Student: The target is rubrerythrin from Eubacteriales: MDYTYEWIYPNPKQLQNSINLIGKSIESEKKDSMFYQWLIDNIPVGELSSKEVNEIKGIIESIRDDELRHNQMYKNMYFQITGMKIQPEEEAFVPPSSFKDGIADAMMGELNAVKTYREIMGGLPSLYYRDQVFNILSDELRHGNLYNYIYTLVSVG

The starting design is a minibinder: DDDDDMFSDDDSDELIKQAFEEGIDYLKKYYPEEAKKDIEELRKLFEKDPKKATRKLYRLIYKKSKQ

Co-folded model of the target and the binder:
């Protein structure tokens, strides 16, 4: 019996694609880290109450911590499967034009990551790896919603 | 070395066995003749060191996917 769902029986080309996409996620780690730190450092403190500033900071730091754990998970999967280690790329960091624009960029980036990580998941040959990627993408969806919440906090005068 | 790269201490024996058997099934599906000896060797290793066997299995799958 031949099943119609490719994610149960991914082919070797899908596996290669998944590994390539995992590698790209590892390579962006340094740029991503600088972006999170920029957001934390640029919360518009003069326009928000101290309670709002603390809440926003706590949220962004929690997201940063999740992303560090996600990057380690991808590094582990990459090494387990390939036997190779990949170094984060040195990329120039270009800051957003404003905190609000940065939050919008972060929100869209998290939601686009959900799409990319679903593609990664679909090419992995075992539930062990697929479940790890599902955990990562589910966090990305939650992060997108949290950034949207921050966006509303900084958009209301 | 192998100590840098593997399944966390939190991974249950059941999860490791499932990953191993799924990878064996993958080799049987896509490389049924050329992986026969490898499968025999991996099953023997699994009896002694399930995490090491599963690691070697997925590295083999990746290597073959590039051919």
């Amino acid at each position: 019996m031949d099943y119609t769902y490719e994610w149960i029986y991914p082919n070797p080309k899908q596996l290669q694609n998944s590994i390539n996409l995992i590698g790209k996620s590892i390579e962006s780690e340094k740029k991503d880290s600088m972006f999170y730190q920029w957001l934390i450092d640029n919360i518009p403190v003069g326009e928000l109450s101290s309670k709002e500033v603390n809440e926003i900071k706590g949220i962004i730091e929690s997201i940063r911590d999740d992303e560090l754990r996600h990057n380690q998970m991808y590094k582990n999967m990459y090494f387990q499967i390939t036997g190779m280690k990949i170094q984060p790329e040195e990329e120039a960091f270009v800051p957003p034009s404003s905190f609000k624009d940065g939050i919008a960029d972060a929100m869209m980036g998290e939601l686009n990551a959900v799409k990319t990580y679903r593609e990664i998941m679909g090419g992995l040959p075992s539930l062990y790896y697929r479940d790890q990627v599902f955990n990562i993408l589910s966090d990305e969806l939650r992060h997108g919603n949290l950034y949207n919440y921050i966006y509303t906090l900084v958009s209301v005068g | 070395d192998d100590d840098d790269d593997m399944f966390s201490d939190d991974d249950s024996d059941e999860l490791i066995k499932q990953a191993f058997e799924e990878g064996i099934d993958y080799l049987k599906k896509y490389y049924p003749e050329e992986a026969k000896k490898d499968i025999e060797e991996l099953r023997k290793l699994f009896e002694k060191d399930p995490k090491k066997a599963t690691r070697k299995l997925y590295r083999l799958i990746y290597k073959k996917s590039k051919q």

Tutor: Every structure and effect we discuss is computed by a model, and none is measured.

Student: In the binder's third helix, Arg59 hydrogen-bonds to the backbone of target Gln80 and rests against Gly83. Does R59W compromise predicted recognition?

Tutor: No, recognition is essentially unaffected. Trp59 bonds to the backbone of target Phe79 and Gln80 and lies along Ile81, Thr82 and Gly83. The wider footprint brings no advantage, so the starting design remains the incumbent, our best so far.

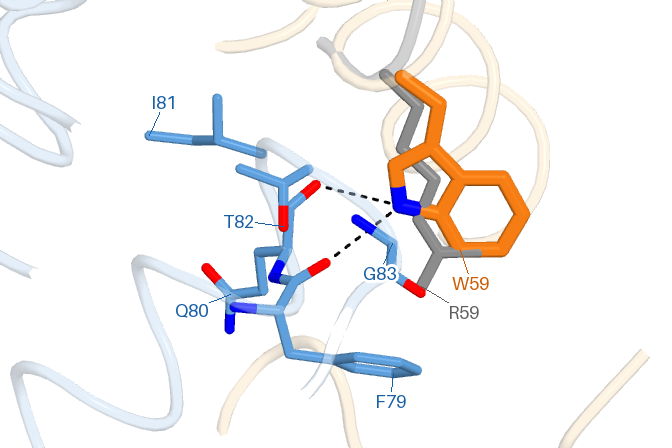
R59W beside target Phe79 to Gly83, with the old side chain gray, the new one orange and target residues blue. The close-ups each come from a single predicted structure, whose polar contacts are dashed; the text counts only contacts that most of the models share.

Student: Glu22, in the binder's first helix, touches target Ser126 and Leu127 and bonds to the Leu127 backbone. Can I order E22K without worrying about losing predicted binding?

Tutor: No, binding likely drops sharply, and the model finds no convincing way to dock the variant. A carboxylate can accept a hydrogen bond from a backbone NH, whereas lysine cannot, which may explain the loss.

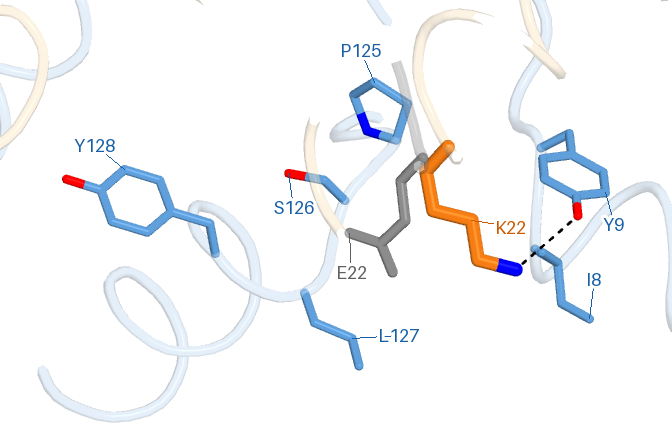
E22K near target Tyr9 and Pro125 to Tyr128.

Student: Binder Tyr30, also in the first helix, bonds to the backbone of target Tyr9 and covers Pro10, Asn11 and Pro12. Determine whether predicted binding rises after Y30T.

Tutor: No, it falls steeply, leaving no reliable pose. Threonine keeps a hydroxyl, but is probably too short to cover this proline-rich stretch.

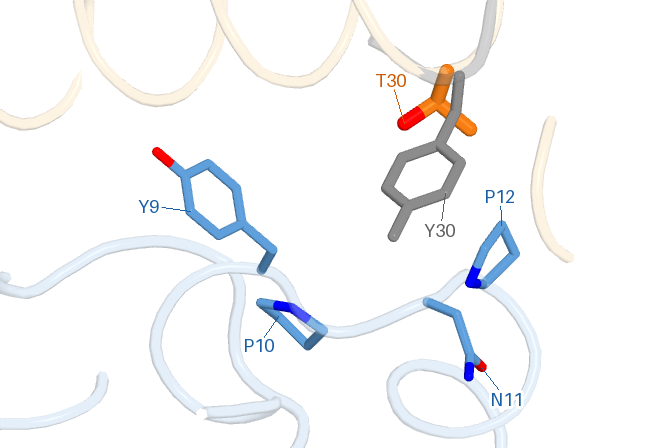
Y30T overlaid on the incumbent's pose, beside target Tyr9 to Pro12.

Student: Tyr58, in the binder's third helix, sits against target Pro125, Ser126 and Tyr129. Is Y58S an upgrade?

Tutor: No, a large predicted downgrade, with the binder's placement now uncertain. Aromatic faces stack well on proline rings, and serine presumably leaves that surface bare.

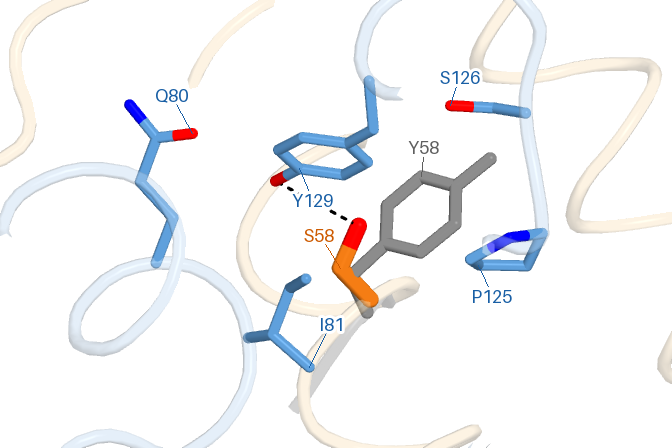
Y58S near target Pro125, Ser126 and Tyr129.

Student: Return to binder Tyr30, lying over target Tyr9 to Pro12. Does Y30K compromise recognition?

Tutor: Yes, predicted recognition is badly compromised, and no clear pose emerges. Lysine has the reach that threonine lacks, so length seems insufficient. A flexible, charged chain is probably a poor substitute for a flat ring.

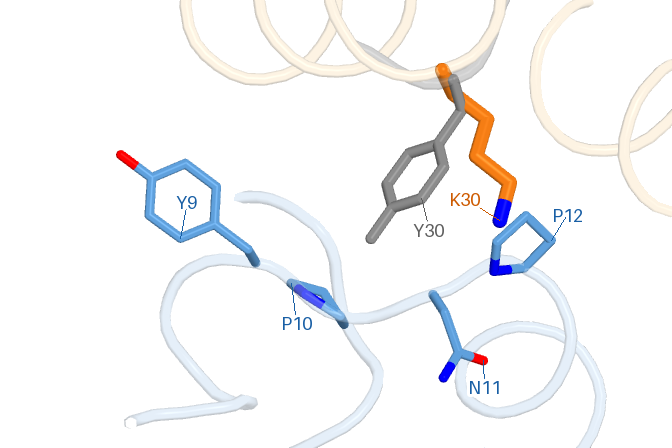
Y30K overlaid on the incumbent's pose, beside target Tyr9 to Pro12.

Student: In the binder's third helix, Arg59 meets target Gln80 and Gly83, while Ile61 grazes target Leu15. Can I order R59W+I61F and expect to keep binding?

Tutor: No, binding likely drops a long way, and the complex cannot be modelled with confidence. R59W alone is tolerated, so suspicion falls on Phe61 or the combination. The extra bulk may crowd the interface or the binder's own helices.

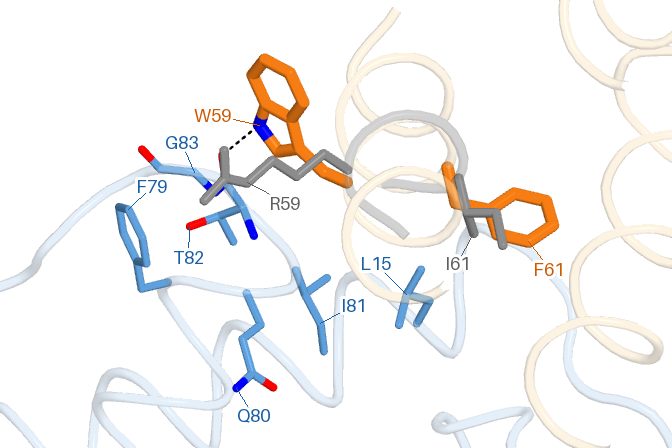
R59W+I61F with target Leu15 and Phe79 to Gly83.

Student: Asp5, in the binder's N-terminal loop, touches target Phe79 and bonds through its backbone to Gln80. Determine whether predicted binding rises after D5I.

Tutor: No, it falls heavily, with no dependable pose. The contacts don't explain this well, since isoleucine keeps the backbone and could pack on phenylalanine. Perhaps this loop position needs a polar side chain.

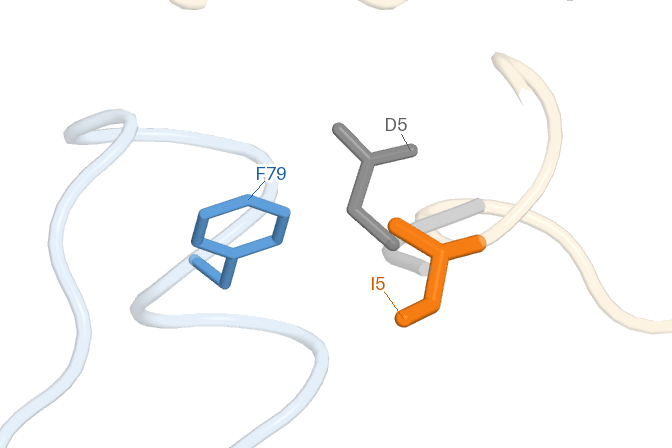
D5I overlaid on the incumbent's pose, beside target Phe79.

Student: Binder Asp4 has no lasting target contact, and binder Tyr30 covers target Tyr9 to Pro12. Is D4Y+Y30F an upgrade?

Tutor: Yes, a predicted upgrade, and it becomes the incumbent. Tyr4 settles against target Lys75, Phe79 and Lys85, where a ring can meet both another aromatic and the lysines' hydrocarbon stems. Phe30 gives up the hydrogen bond but still covers Tyr9 to Pro12. Either mutation could be responsible, or both.

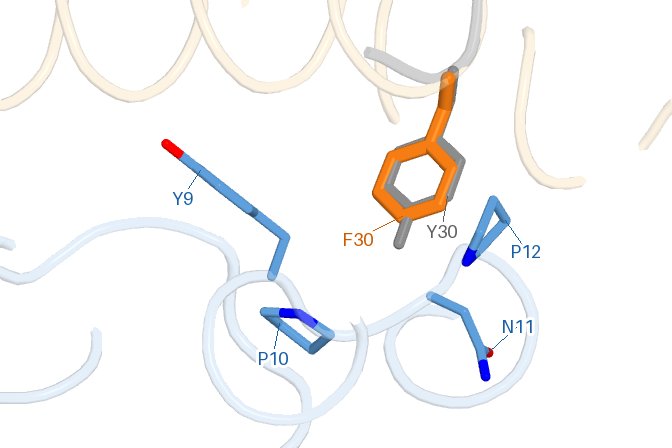
The Y30F mutation beside target Tyr9 to Pro12.

Student: In this incumbent, binder Asp5 no longer holds any steady contact. Does D5T compromise recognition?

Tutor: No, predicted recognition is about the same, so Asp5 stays. Thr5 bonds to target Asn76 through backbone and side chain, and binder Tyr4 gains a bond to the target's Ile86 backbone. That fits a preference for polarity at position 5, although the background differs from that of D5I.

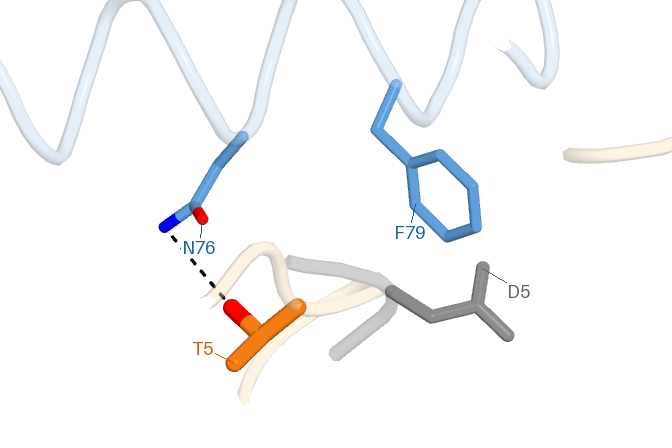
D5T near target Asn76 and Phe79.

Student: Tyr62, in the binder's third helix, nestles against target Ile19, Ile81 and Thr82. Can I order Y62V without worrying about predicted binding?

Tutor: No, binding likely drops substantially. Val62 still reaches both isoleucines but loses Thr82. Being hydrophobic is apparently not enough, and this patch seems to need a larger side chain to fill it.

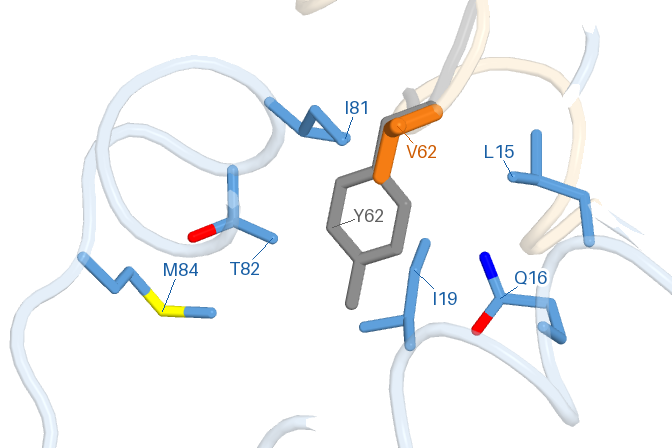
Y62V with target Ile19, Ile81, Thr82 and their neighbors.

Student: Gln18, in the binder's first helix, only brushes target Leu127. Determine whether predicted binding rises after Q18L.

Tutor: No, it falls drastically, and the model cannot settle on a pose. Pairing two leucines sounds attractive, and the faint original contact offers no explanation for so large a loss.

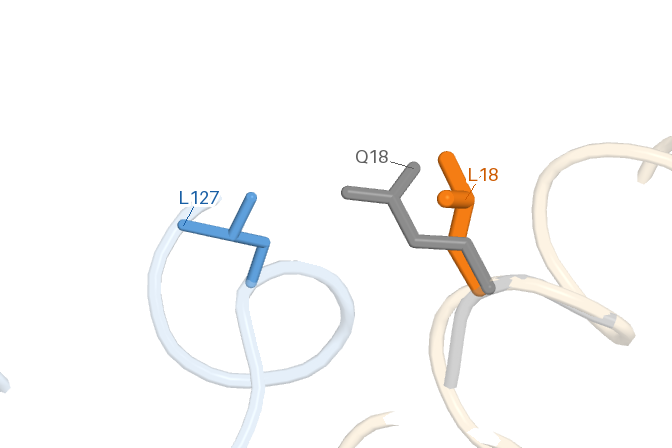
Q18L overlaid on the incumbent's pose, beside target Leu127.

Student: Binder loop residue Asp11 touches target Tyr128 and hydrogen-bonds to it. Is D11S an upgrade?

Tutor: No, more of a sidegrade in the predictions, and the incumbent stands. Ser11 hardly reaches Tyr128, and binder Arg59 loses contact with target Ile81. The Asp11 hydrogen bond therefore looks dispensable, perhaps because water competes well for it.

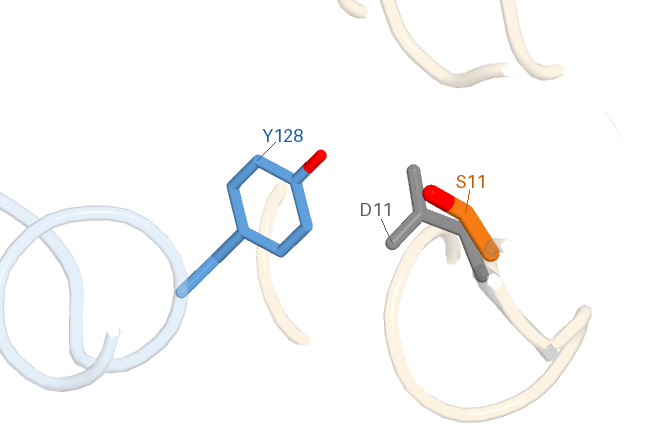
D11S beside target Tyr128.

Student: Binder Tyr4 lies against target Lys75, Phe79 and Lys85. Does Y4F compromise recognition?

Tutor: Yes, predicted recognition is compromised. Phe4 keeps target Phe79 and Lys85 but trades Lys75 for Gln72 and Asn76. The hydroxyl may help seat a ring among the lysines, though Tyr4 shows no steady hydrogen bond in the incumbent.

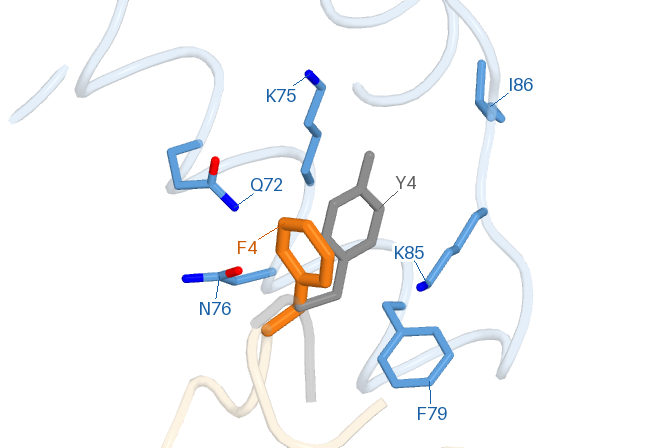
Y4F among target Gln72, Lys75, Asn76, Phe79 and Lys85.

Student: Binder Tyr58 still rests on target Pro125, Ser126 and Tyr129. Can I order Y58H without worrying about predicted binding?

Tutor: No, binding likely drops, though less severely than with serine earlier. His58 keeps Pro125 and Tyr129 and bonds to the latter, but loses Ser126, while binder Phe30 slips off target Tyr9. A smaller, more polar ring seems only a partial replacement for tyrosine.

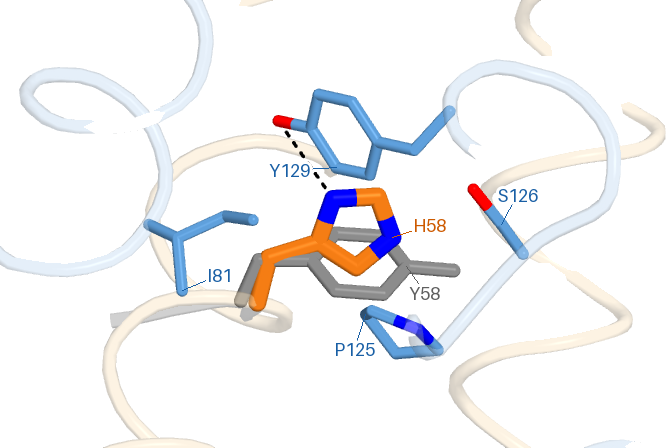
Y58H with target Ile81, Pro125, Ser126 and Tyr129.

Student: Asp3, in the binder's N-terminal loop, makes only glancing contact with target Asn76. Determine whether predicted binding rises after D3Y.

Tutor: Yes, it rises, giving a new incumbent. Tyr3 takes over target Lys75, Phe79 and Lys85 from Tyr4 and bonds to the Ile86 backbone. Binder Asp1 now touches target Lys85, and binder Asp2 forms a salt bridge with target Lys75 and a backbone bond to Gln72. The loop seems to fit better when shifted along by a residue.

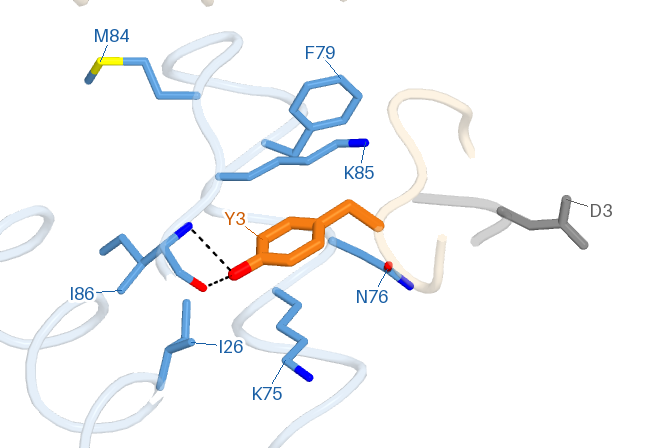
D3Y near target Lys75, Phe79, Lys85 and Ile86, with the old binder overlaid on the new pose.

Student: Ala19, in the binder's first helix, lightly touches target Ser126 and Tyr128. Is A19T an upgrade?

Tutor: No, a predicted sidegrade, so Ala19 stays. Thr19 packs against Tyr128, while binder Met6 gains target Tyr129 and binder Tyr26 gains target Tyr9. However, binder Glu22 loses a bond to target Ser126, so the changes may cancel.

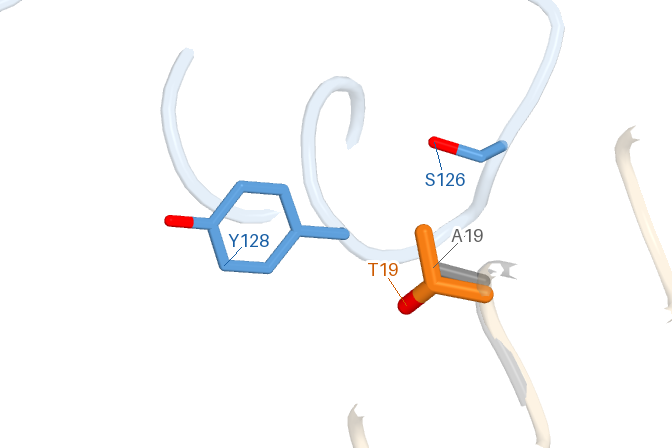
A19T beside target Ser126 and Tyr128.

Student: Binder Tyr4 now touches target Gln72 and Asn76, with a backbone bond to Asn76. Does Y4D compromise recognition?

Tutor: No, predicted recognition improves, and this reversion becomes the incumbent. Asp4 keeps the backbone bond. Binder Asp5 and Met6 gain contact with target Gln80, while binder Phe7 leaves it. With Tyr3 occupying the Phe79 patch, a second ring is probably unnecessary, and removing it may let the loop settle.

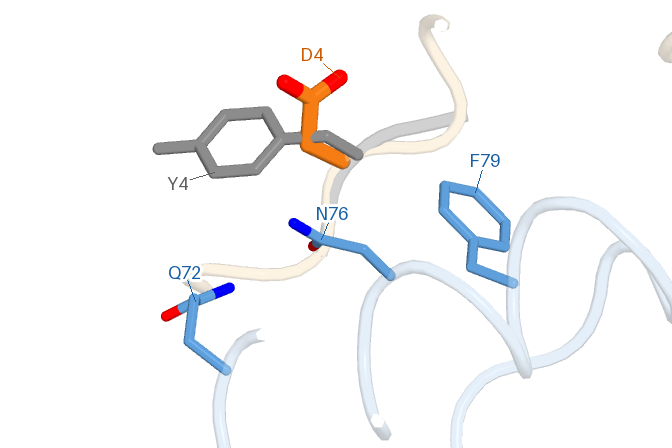
Y4D near target Gln72, Asn76 and Phe79.

Student: In this incumbent, binder Ala19 sits against target Tyr128. Can I order A19T here without worrying about predicted binding?

Tutor: Yes, binding should improve, and the variant takes over as incumbent. Thr19 also rests on Tyr128, so the contact changes lie elsewhere. The backbones of binder Asp4 and Asp5 bond to target Gln80 and binder Met6 packs against it, while the Asp2 salt bridge and the Asp5 packing disappear. The same mutation is neutral alongside Tyr4, which suggests its value depends on how the loop sits.

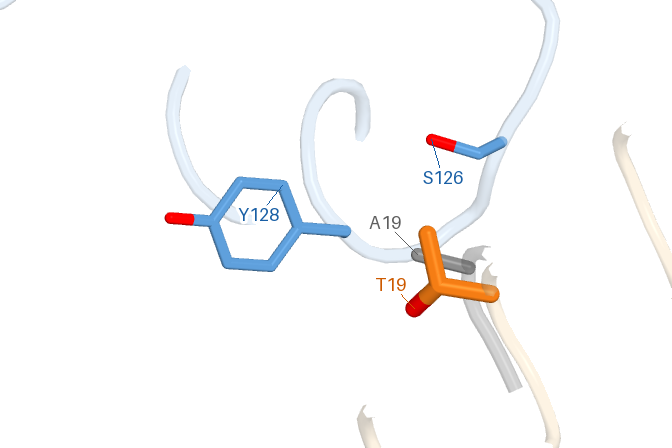
A19T with target Ser126 and Tyr128.

Student: Binder Phe30 covers target Tyr9, Pro10, Asn11 and Pro12. Determine whether predicted binding rises after F30Y.

Tutor: No, it falls, so Phe30 stays. Tyr30 regains the bond to the target's Tyr9 backbone, and binder Met6 gains one to target Tyr128. But binder Asp2 and Phe7 lose their backbone bonds to target Gln72 and Tyr128, respectively. Accommodating the hydroxyl may shift the binder slightly. This isolates a preference for phenylalanine, at least in this background.

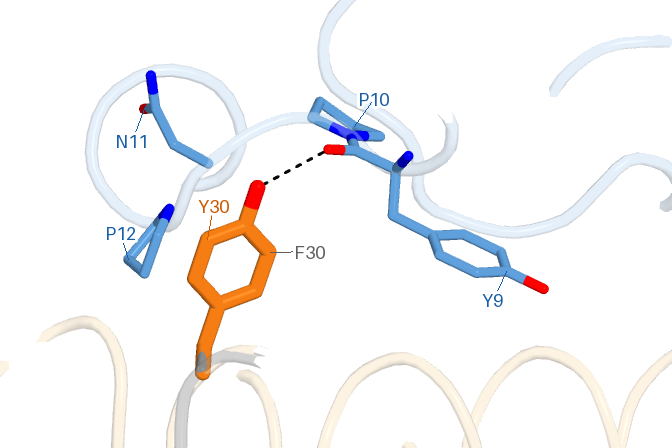
F30Y beside target Tyr9 to Pro12.

Student: Which design comes out best overall?

Tutor: The one carrying D3Y+A19T+Y30F, with position 4 back to aspartate. It has a confidently modelled interface and is predicted to bind far better than the start: DDYDDMFSDDDSDELIKQTFEEGIDYLKKFYPEEAKKDIEELRKLFEKDPKKATRKLYRLIYKKSKQ

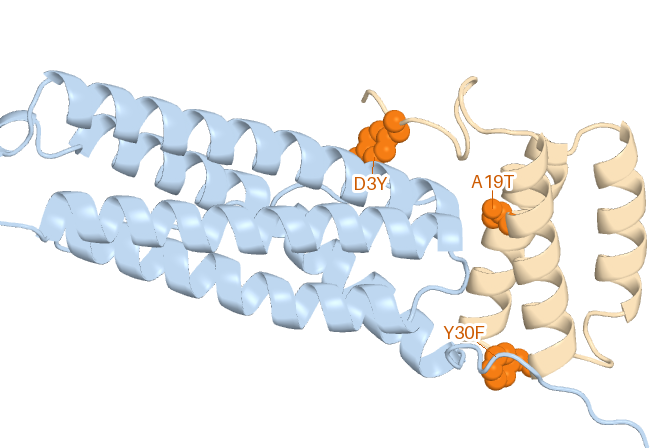
The final complex, with the target pale blue, the binder pale orange and side chains that differ from the start as orange spheres.

Student: So what does this target want from a binder?

Tutor: The predictions favor aromatic rings on several separate patches. Binder Phe30 covers target Tyr9 to Pro12, Tyr58 rests on target Pro125 and Ser126, and Tyr62 fills the space by target Ile19, Ile81 and Thr82. The N-terminal loop does best with a single tyrosine, at position 3, against target Lys75, Phe79 and Lys85. Small polar residues suit positions 4 and 5, whose backbones bond to the target around Asn76 and Gln80.

They also favor keeping binder Glu22 at the target's Leu127 backbone, and Thr19 against target Tyr128 once the loop is in its final form. Binder positions 11 and 59 tolerate the substitutions tried. The changes to avoid are smaller side chains at 58 or 62, threonine or lysine at 30, lysine at 22, hydrophobic replacements at 5 or 18, and Phe61 together with Trp59. An added hydrogen bond or a wider footprint is not in itself enough to improve predicted binding.